Q: The target is a Curtobacterium 3-hydroxyacyl-CoA dehydrogenase, or possibly one domain of it: MAEQARRVGDVAGRVEPPRLTVVPPPNDVEETARALGLCVAEILTGAREVDSIARWITDEVHRHLQQRAAIASRSRQLGGRSRARALLRVGSVIVCRPADGVAEATVIVHTRSHARAVAMRLEERQGRWRATAVGVL

The starting minibinder has 82 residues: MRVVEITGESRYGEFTMIFPSDEASLIRIFRQILAAFLSEYLSREEREEVLEFLERIERELERLGMREALRAIRAVIRELRR

Co-folded model of the target and the binder:
Amino acid sequence: MAEQARRVGDVAGRVEPPRLTVVPPPNDVEETARALGLCVAEILTGAREVDSIARWITDEVHRHLQQRAAIASRSRQLGGRSRARALLRVGSVIVCRPADGVAEATVIVHTRSHARAVAMRLEERQGRWRATAVGVL
Amino acid sequence: MRVVEITGESRYGEFTMIFPSDEASLIRIFRQILAAFLSEYLSREEREEVLEFLERIERELERLGMREALRAIRAVIRELRR
């Protein structure tokens, strides 16, 4: 099976982009997931503060990420490493919509030598998507 | 909302998950994670680290008695080991 076909079509139920006769929604859930996936990865490396995405996550996710970022920061300090800019690149993005106003997404984020998955549950409120759950593998 | 919360460490950073504990959601996200990783190249080390974390999730699901999610994550682990 072609690997690229699986990334695009197999899991997400992806459809073609909105047609020109339709005004695009203010927030595209795939673009939201892609952006949040990168931001979450940056937060865990220390390159980004959790508060920078506060409008896009629930309080529970915020608390969770803050706690994990603090633990990660302590580990870097004990290892004698400074906060270095990580070069992060988004790879595959898979989005599924199991219900109206709900999306589940997985974003692959690469460093030079390592790939991580950021999994999210997103819920729509008033035309905006917020992450209500997160996992980083 | 009831959640499953699992954390751990690797040499590449924190592994962490806080996700809804309903089994249908877990099954969907585990399969999505598998599909995402299969669409990327992983080194042997990266694959082993992902497997280690998935095995932690497996143990937690077993402890919680979540049979369908457990079956699903076992299938994901099996597929990634090949």
């Amino acid at each position: 099976m072609a690997e690229q076909a699986r990334r695009v079509g197999d899991v997400a139920g992806r459809v073609e982009p909105p047609r020109l006769t339709v005004v695009p929604p203010p927030n595209d859930v795939e673009e939201t997931a892609r952006a949040l996936g990168l931001c979450v990865a940056e937060i865990l490396t220390g390159a980004r503060e959790v508060d920078s995405i506060a409008r896009w996550i629930t309080d529970e996710v915020h608390r969770h990420l803050q706690q994990r970022a603090a633990i990660a920061s302590r580990s870097r300090q004990l290892g004698g490493r400074s906060r270095a800019r990580a070069l992060l690149r988004v790879g595959s993005v898979i989005v599924c919509r199991p219900a109206d106003g709900v999306a589940e997404a997985t974003v692959i984020v690469h460093t030079r030598s390592h790939a991580r998955a950021v999994a999210m549950r997103l819920e729509e409120r008033q035309g905006r998507w917020r992450a209500t759950a997160v996992g980083v593998l | 909302m009831r959640v499953v919360e699992i954390t751990g460490e690797s040499r590449y950073g924190e592994f962490t998950m806080i996700f809804p504990s309903d089994e249908a959601s877990l099954i969907r996200i585990f399969r999505q994670i598998l599909a995402a990783f299969l669409s990327e190249y992983l080194s042997r080390e990266e694959r082993e680290e992902v497997l280690e974390f998935l095995e932690r999730i497996e143990r937690e699901l077993e402890r919680l008695g979540m049979r369908e999610a457990l079956r699903a994550i076992r299938a994901v682990i099996r597929e990634l080991r090949r």

Where do they meet?

A: The binder's second strand pairs with target Val134 and Val136, beside a target helix carrying His64 and Arg68. The binder's first helix lies across the target's sheet, over Ile94, Thr106 and Ile108. All structures and binding effects here are computed rather than measured.

Q: Is changing binder Pro20 to Gln and Ile33 to Ser deleterious?

A: Yes, severely, by prediction. Pro20 rests against target Arg121 and Ala133, and Ile33 against target Ala119 and Leu137. Both replacements are polar, but the mutant cannot be placed reliably, and neither edit can be singled out.

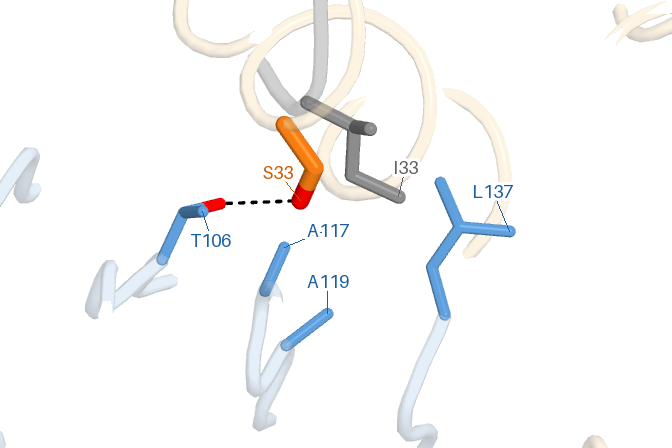
Ile33 to Ser near target Ala119 and Leu137, with the old side chain gray, the new one orange and target residues blue. Dashes in these pictures mark polar contacts in a single prediction; the description keeps to bonds found in a majority of the models.

Q: Should Phe15 to Asn bind worse than the running best, the starting design?

A: Yes, it is predicted to. A ring against target Leu137 gives way to a hydrogen bond with that residue's backbone, probably a poor exchange for nonpolar contact.

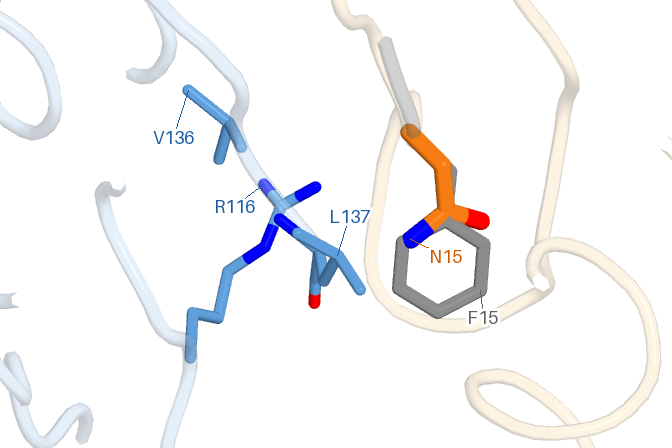
Phe15 to Asn near target Arg116, Val136 and Leu137.

Q: Say whether Pro20 to Gln alone raises binding.

A: It doesn't; predicted binding falls sharply. Gln leaves target Arg121 and Ala133 and only grazes Glu60. Proline's compact ring may both fit there and steady the strand's end. This edit suffices for a large loss, leaving Ile33's role unresolved.

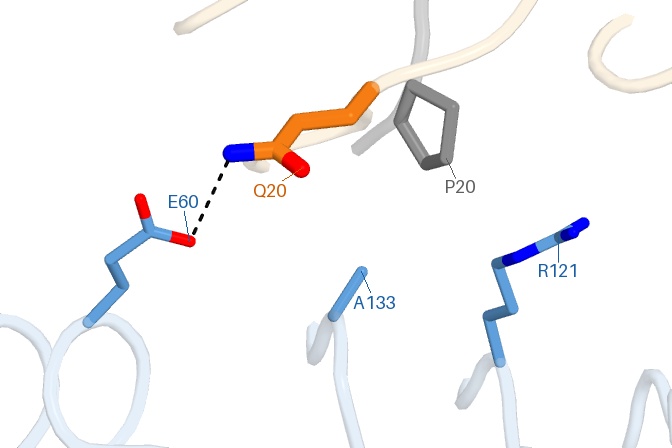
Pro20 to Gln near target Glu60, Arg121 and Ala133.

Q: Imagine changing only Glu40 to Asp. How would affinity compare?

A: Predicted affinity is lower. Asp keeps the hydrogen bonds to target Ser92 and His110, but binder Ser39 loses its bond to Ser92. The shorter side chain may pull the loop out of position.

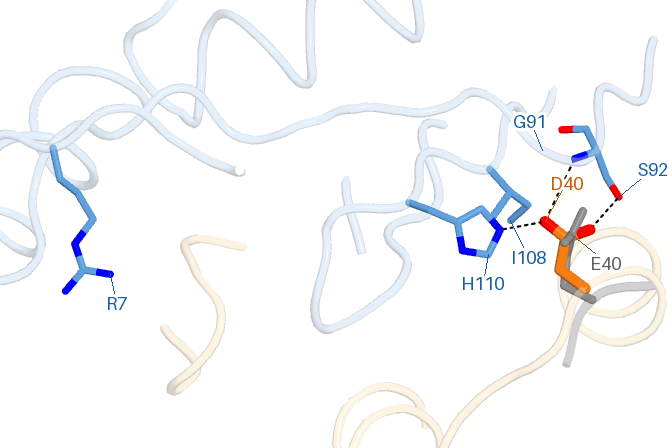
Glu40 to Asp near target Ser92, Ile108 and His110.

Q: In what direction, if any, would Phe37 to Ala move binding?

A: Steeply downward, as modelled. Phe covers target Ile108 and Ala117, whereas Ala makes no lasting contact, probably leaving a hydrophobic gap.

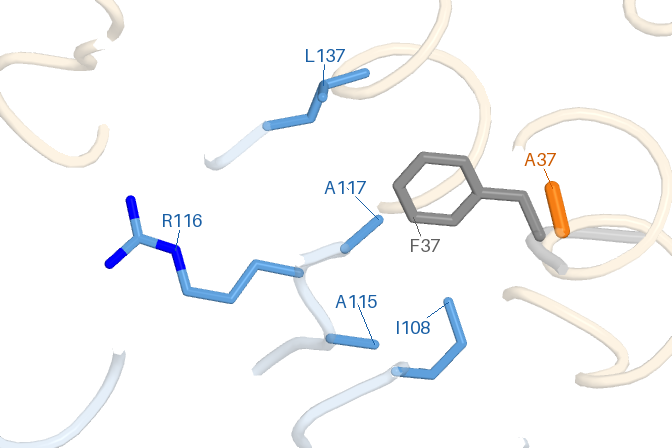
Phe37 to Ala near target Ile108 and Ala117.

Q: Is Ala35 to Arg together with Ala36 to Leu deleterious?

A: Yes, by prediction. Arg lies against target Ile94, which Ala35 only brushes. Leu keeps Ala36's contacts with target Ile94, Thr106 and Ile108 and adds Ser92. However, binder Gln32 and Ser39 lose hydrogen bonds, so the combined bulk may displace the helix.

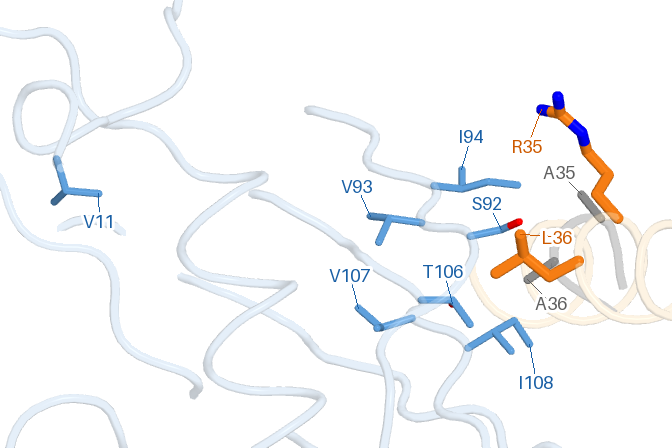
Ala35 to Arg and Ala36 to Leu near target Ser92, Ile94, Thr106 and Ile108.

Q: Should Thr16 to Ser with Phe19 to Trp bind worse than the running best?

A: No, it is expected to bind better, and both edits carry forward. Ser gives up Thr's packing against target Val136 but retains the backbone pairing and the hydrogen bond to target His64. Trp covers the same target patch as Phe, including Ala119, Arg121 and Val134. Binder Ser25 gains a hydrogen bond to target Glu104. Neither edit can take sole credit.

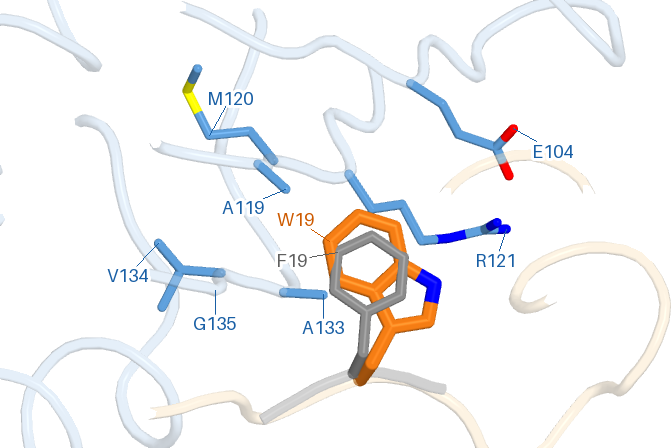
Phe19 to Trp near target Ala119, Met120, Arg121 and Val134.

Q: Say whether Ala36 to Leu alone raises binding over this new running best.

A: It doesn't; predicted binding is flat. Leu again adds target Ser92, while binder Phe37, Ser39 and Glu40 lose contacts, perhaps cancelling the gain. The earlier loss may therefore involve Arg35, although the background differs.

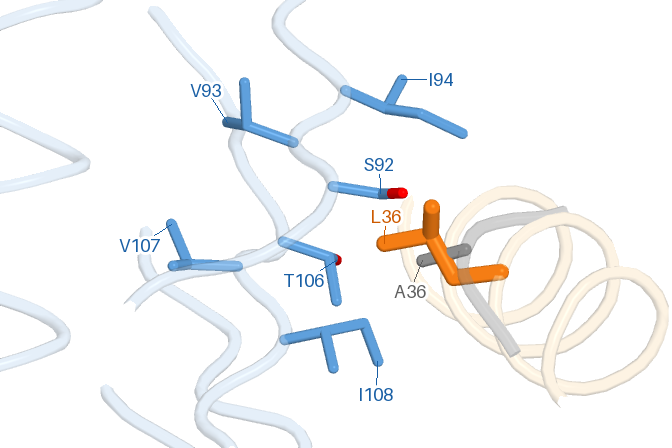
Ala36 to Leu near target Ser92, Ile94, Thr106 and Ile108.

Q: Imagine changing only Met17 to Arg. How would affinity compare?

A: It is predicted to be far lower. Met lies over target Gly135, whereas Arg leaves it and merely skims His64 and Gln67. The flat surface at a glycine probably favors nonpolar cover over a charge.

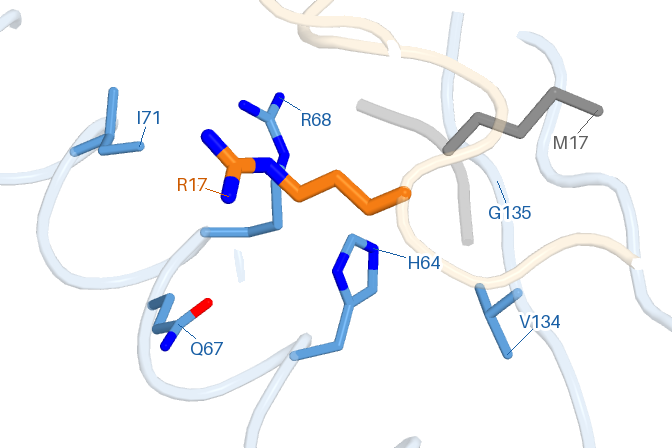
Met17 to Arg near target His64, Gln67 and Gly135.

Q: Which way would Phe53 to Trp move binding?

A: It stays put in the prediction. Trp keeps target Leu137 and also reaches Arg116, so there seems to be room for a larger ring but no reward.

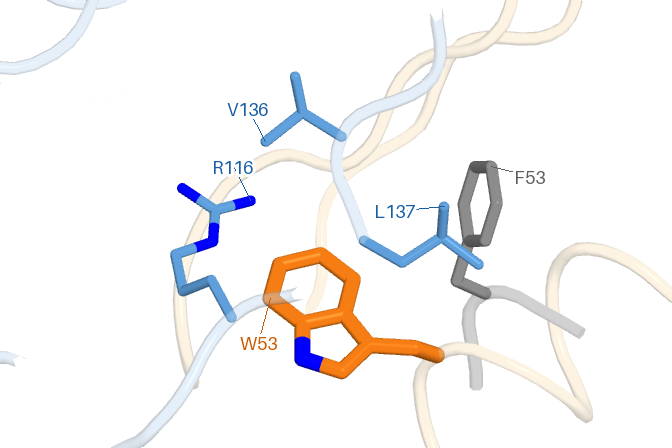
Phe53 to Trp near target Arg116 and Leu137.

Q: Is Trp19 to Val deleterious?

A: No, it is predicted to be neutral. Val abandons most of Trp's patch, only grazing target Ala133 and Val134. Binder Met1 gains contacts with target Arg121 and Thr132, which may compensate. A large ring appears dispensable here, though Trp stays in the running best.

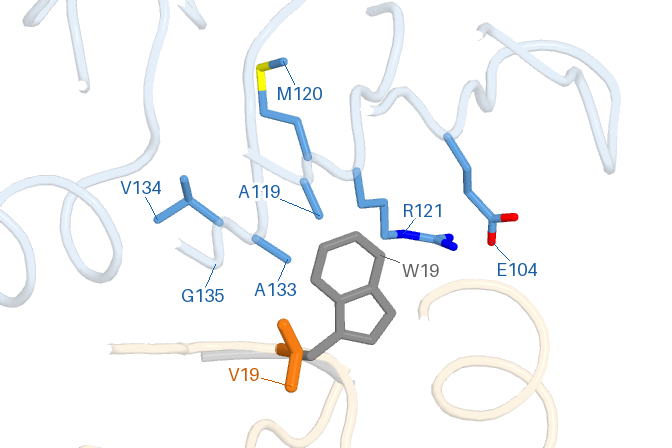
Trp19 to Val near target Ala119, Arg121, Ala133 and Val134.

Q: Should Phe15 to Trp bind worse than the running best?

A: Yes, worse in the prediction. Phe now sits lightly among target Arg68, Arg116, Val136 and Leu137, while Trp settles against Leu137. These contacts don't explain the loss.

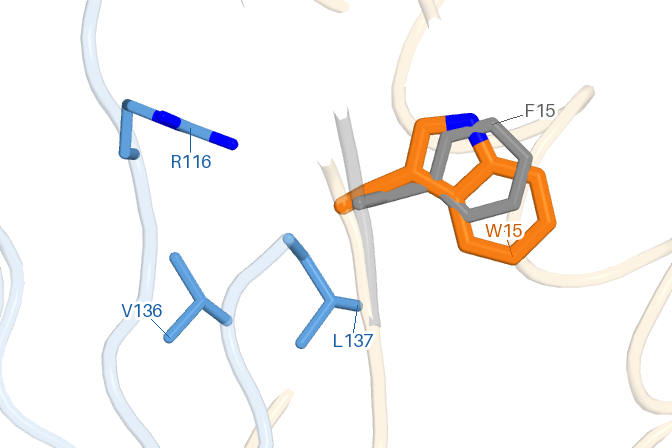
Phe15 to Trp near target Arg116, Val136 and Leu137.

Q: Say whether Met17 to Tyr with Ile18 to Asn raises binding.

A: It doesn't; modelled binding drops greatly. Tyr still covers target Gly135. Asn keeps target His64 and the backbone pairing with Val134 but loses Ile's contact with Glu60. Either the rigid ring or the lost nonpolar surface could be responsible.

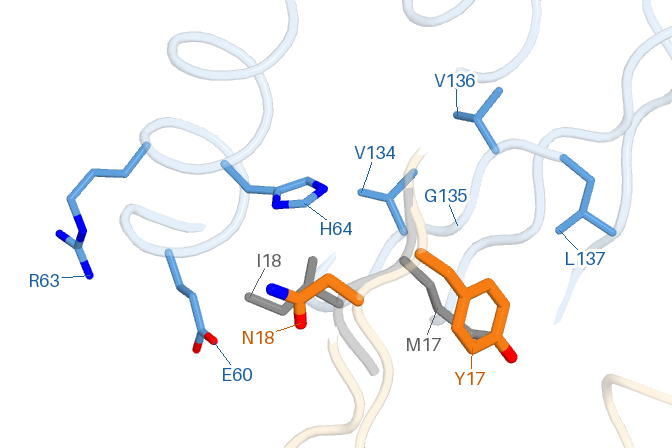
Met17 to Tyr and Ile18 to Asn near target Glu60, His64, Val134 and Gly135.

Q: Imagine changing only Glu46 to Leu. How would affinity compare?

A: Computed affinity is much lower. In the starting model, Glu touches target His114 and hydrogen-bonds to the Ala115 backbone. Leu cannot make that bond and finds no stable partner, suggesting that this edge needs a polar group.

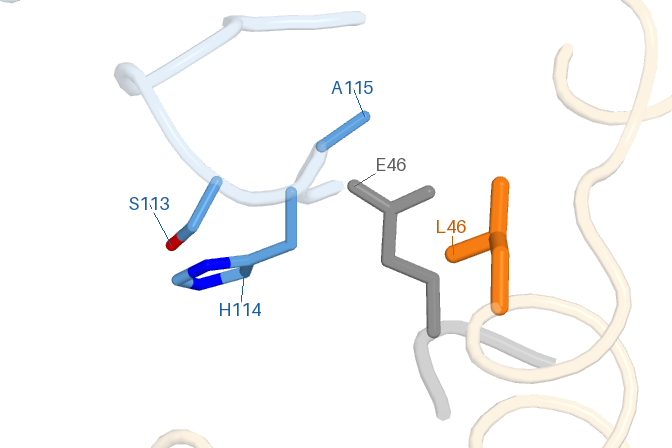
Glu46 to Leu near target His114 and Ala115.

Q: In what direction would Met17 to Glu move binding?

A: Downward, by prediction. Glu keeps target Gly135, adds a salt bridge to Arg68 and hydrogen-bonds to His64 and the Val136 backbone. Yet binder Glu5, Thr7 and Glu14 lose contacts. The new bonds may not repay the cost of shielding a charge from water.

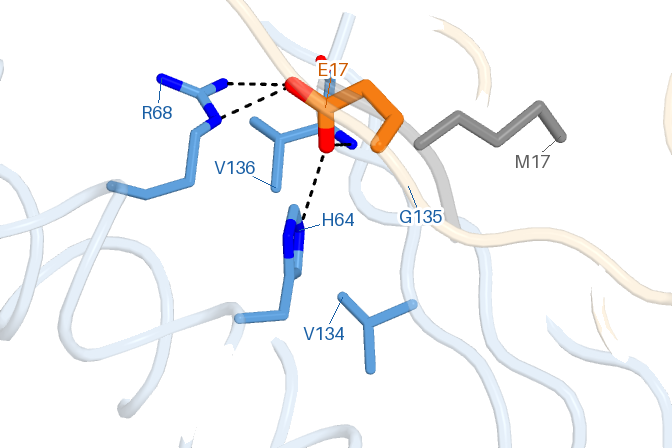
Met17 to Glu near target His64, Arg68, Gly135 and Val136.

Q: Is Ile18 to Leu deleterious?

A: No, it is predicted to be advantageous, and this mutant becomes the running best. Leu keeps target Glu60, His64 and the pairing with Val134, and adds Val61. Branching farther from the backbone probably lets it fit the target helix more closely.

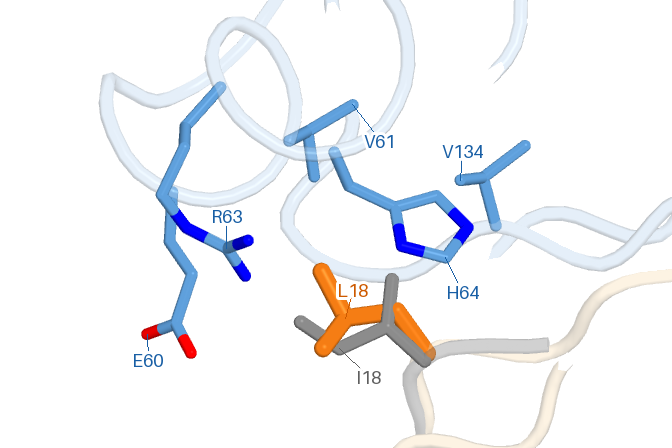
Ile18 to Leu near target Glu60, Val61, His64 and Val134.

Q: Should Phe15 to Leu with Arg28 to Lys bind worse than that running best?

A: Yes, it is expected to. Leu rests against target Leu137, which Phe touches lightly. Lys keeps target Pro98 but loses Arg's salt bridge to Glu104, along with its proximity to the like-charged Arg121. The lost bridge may matter, but the other replacements of Phe15 also fare worse.

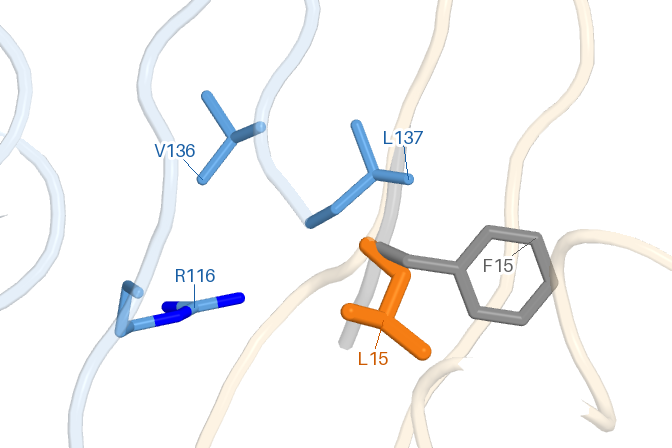
Phe15 to Leu near target Arg116, Val136 and Leu137.

Q: Say whether Arg28 to Met with Ala36 to Tyr raises binding.

A: It doesn't; predicted binding is far weaker. Met touches target Cys96 and Glu104 but cannot form the salt bridge. Tyr leaves target Ile94 and Thr106 and lies over Ile108 and Ala117, which binder Phe37 loses. Crowding and the missing charge are both plausible causes.

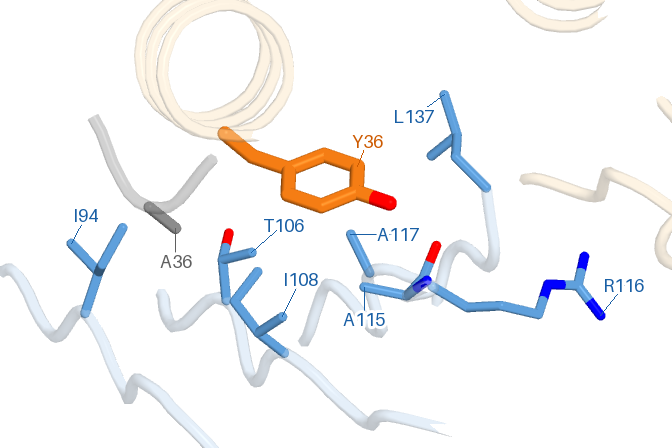
Ala36 to Tyr near target Ile94, Thr106, Ile108 and Ala117.

Q: Which design is best overall?

A: The one carrying Thr16 to Ser, Ile18 to Leu and Phe19 to Trp, which is predicted to bind better than the start, with a confidently modelled interface: MRVVEITGESRYGEFSMLWPSDEASLIRIFRQILAAFLSEYLSREEREEVLEFLERIERELERLGMREALRAIRAVIRELRR

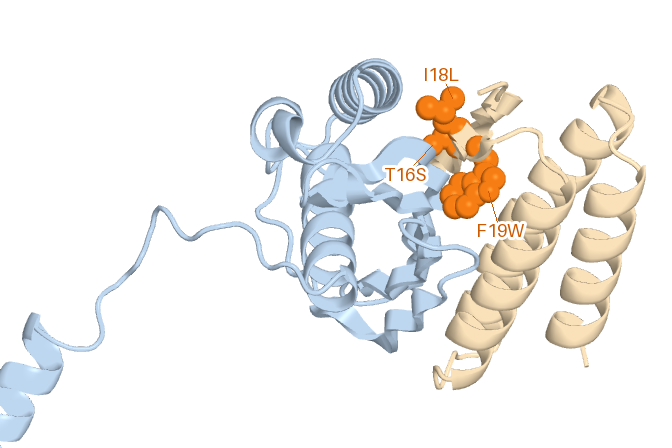
The final complex, with the target pale blue, the binder pale orange and side chains that differ from the start as orange spheres.

Q: What does this target want from a binder?

A: The predictions favor a strand paired with target Val134 and Val136 and carrying well-fitted nonpolar side chains: binder Phe15 near target Leu137, Met17 over Gly135, Leu18 against Val61 and His64, and Pro20 beside Arg121. Binder Ser16 and Trp19 are favored as a pair, though position 19 also tolerates Val.

Elsewhere, they favor binder Phe37 over target Ile108 and Ala117, Glu40 reaching Ser92 and His110, and Glu46, although its contacts are absent from the final model. Keeping binder Ile33 and the Arg28 salt bridge to target Glu104 is prudent, but neither position is tested alone.

They disfavor a charge at binder position 17, Gln at 20, shorter side chains at 37 and 40, and Leu at 46. Extra bulk at 36 or 53 brings no predicted gain, and new contacts are best weighed against those lost nearby.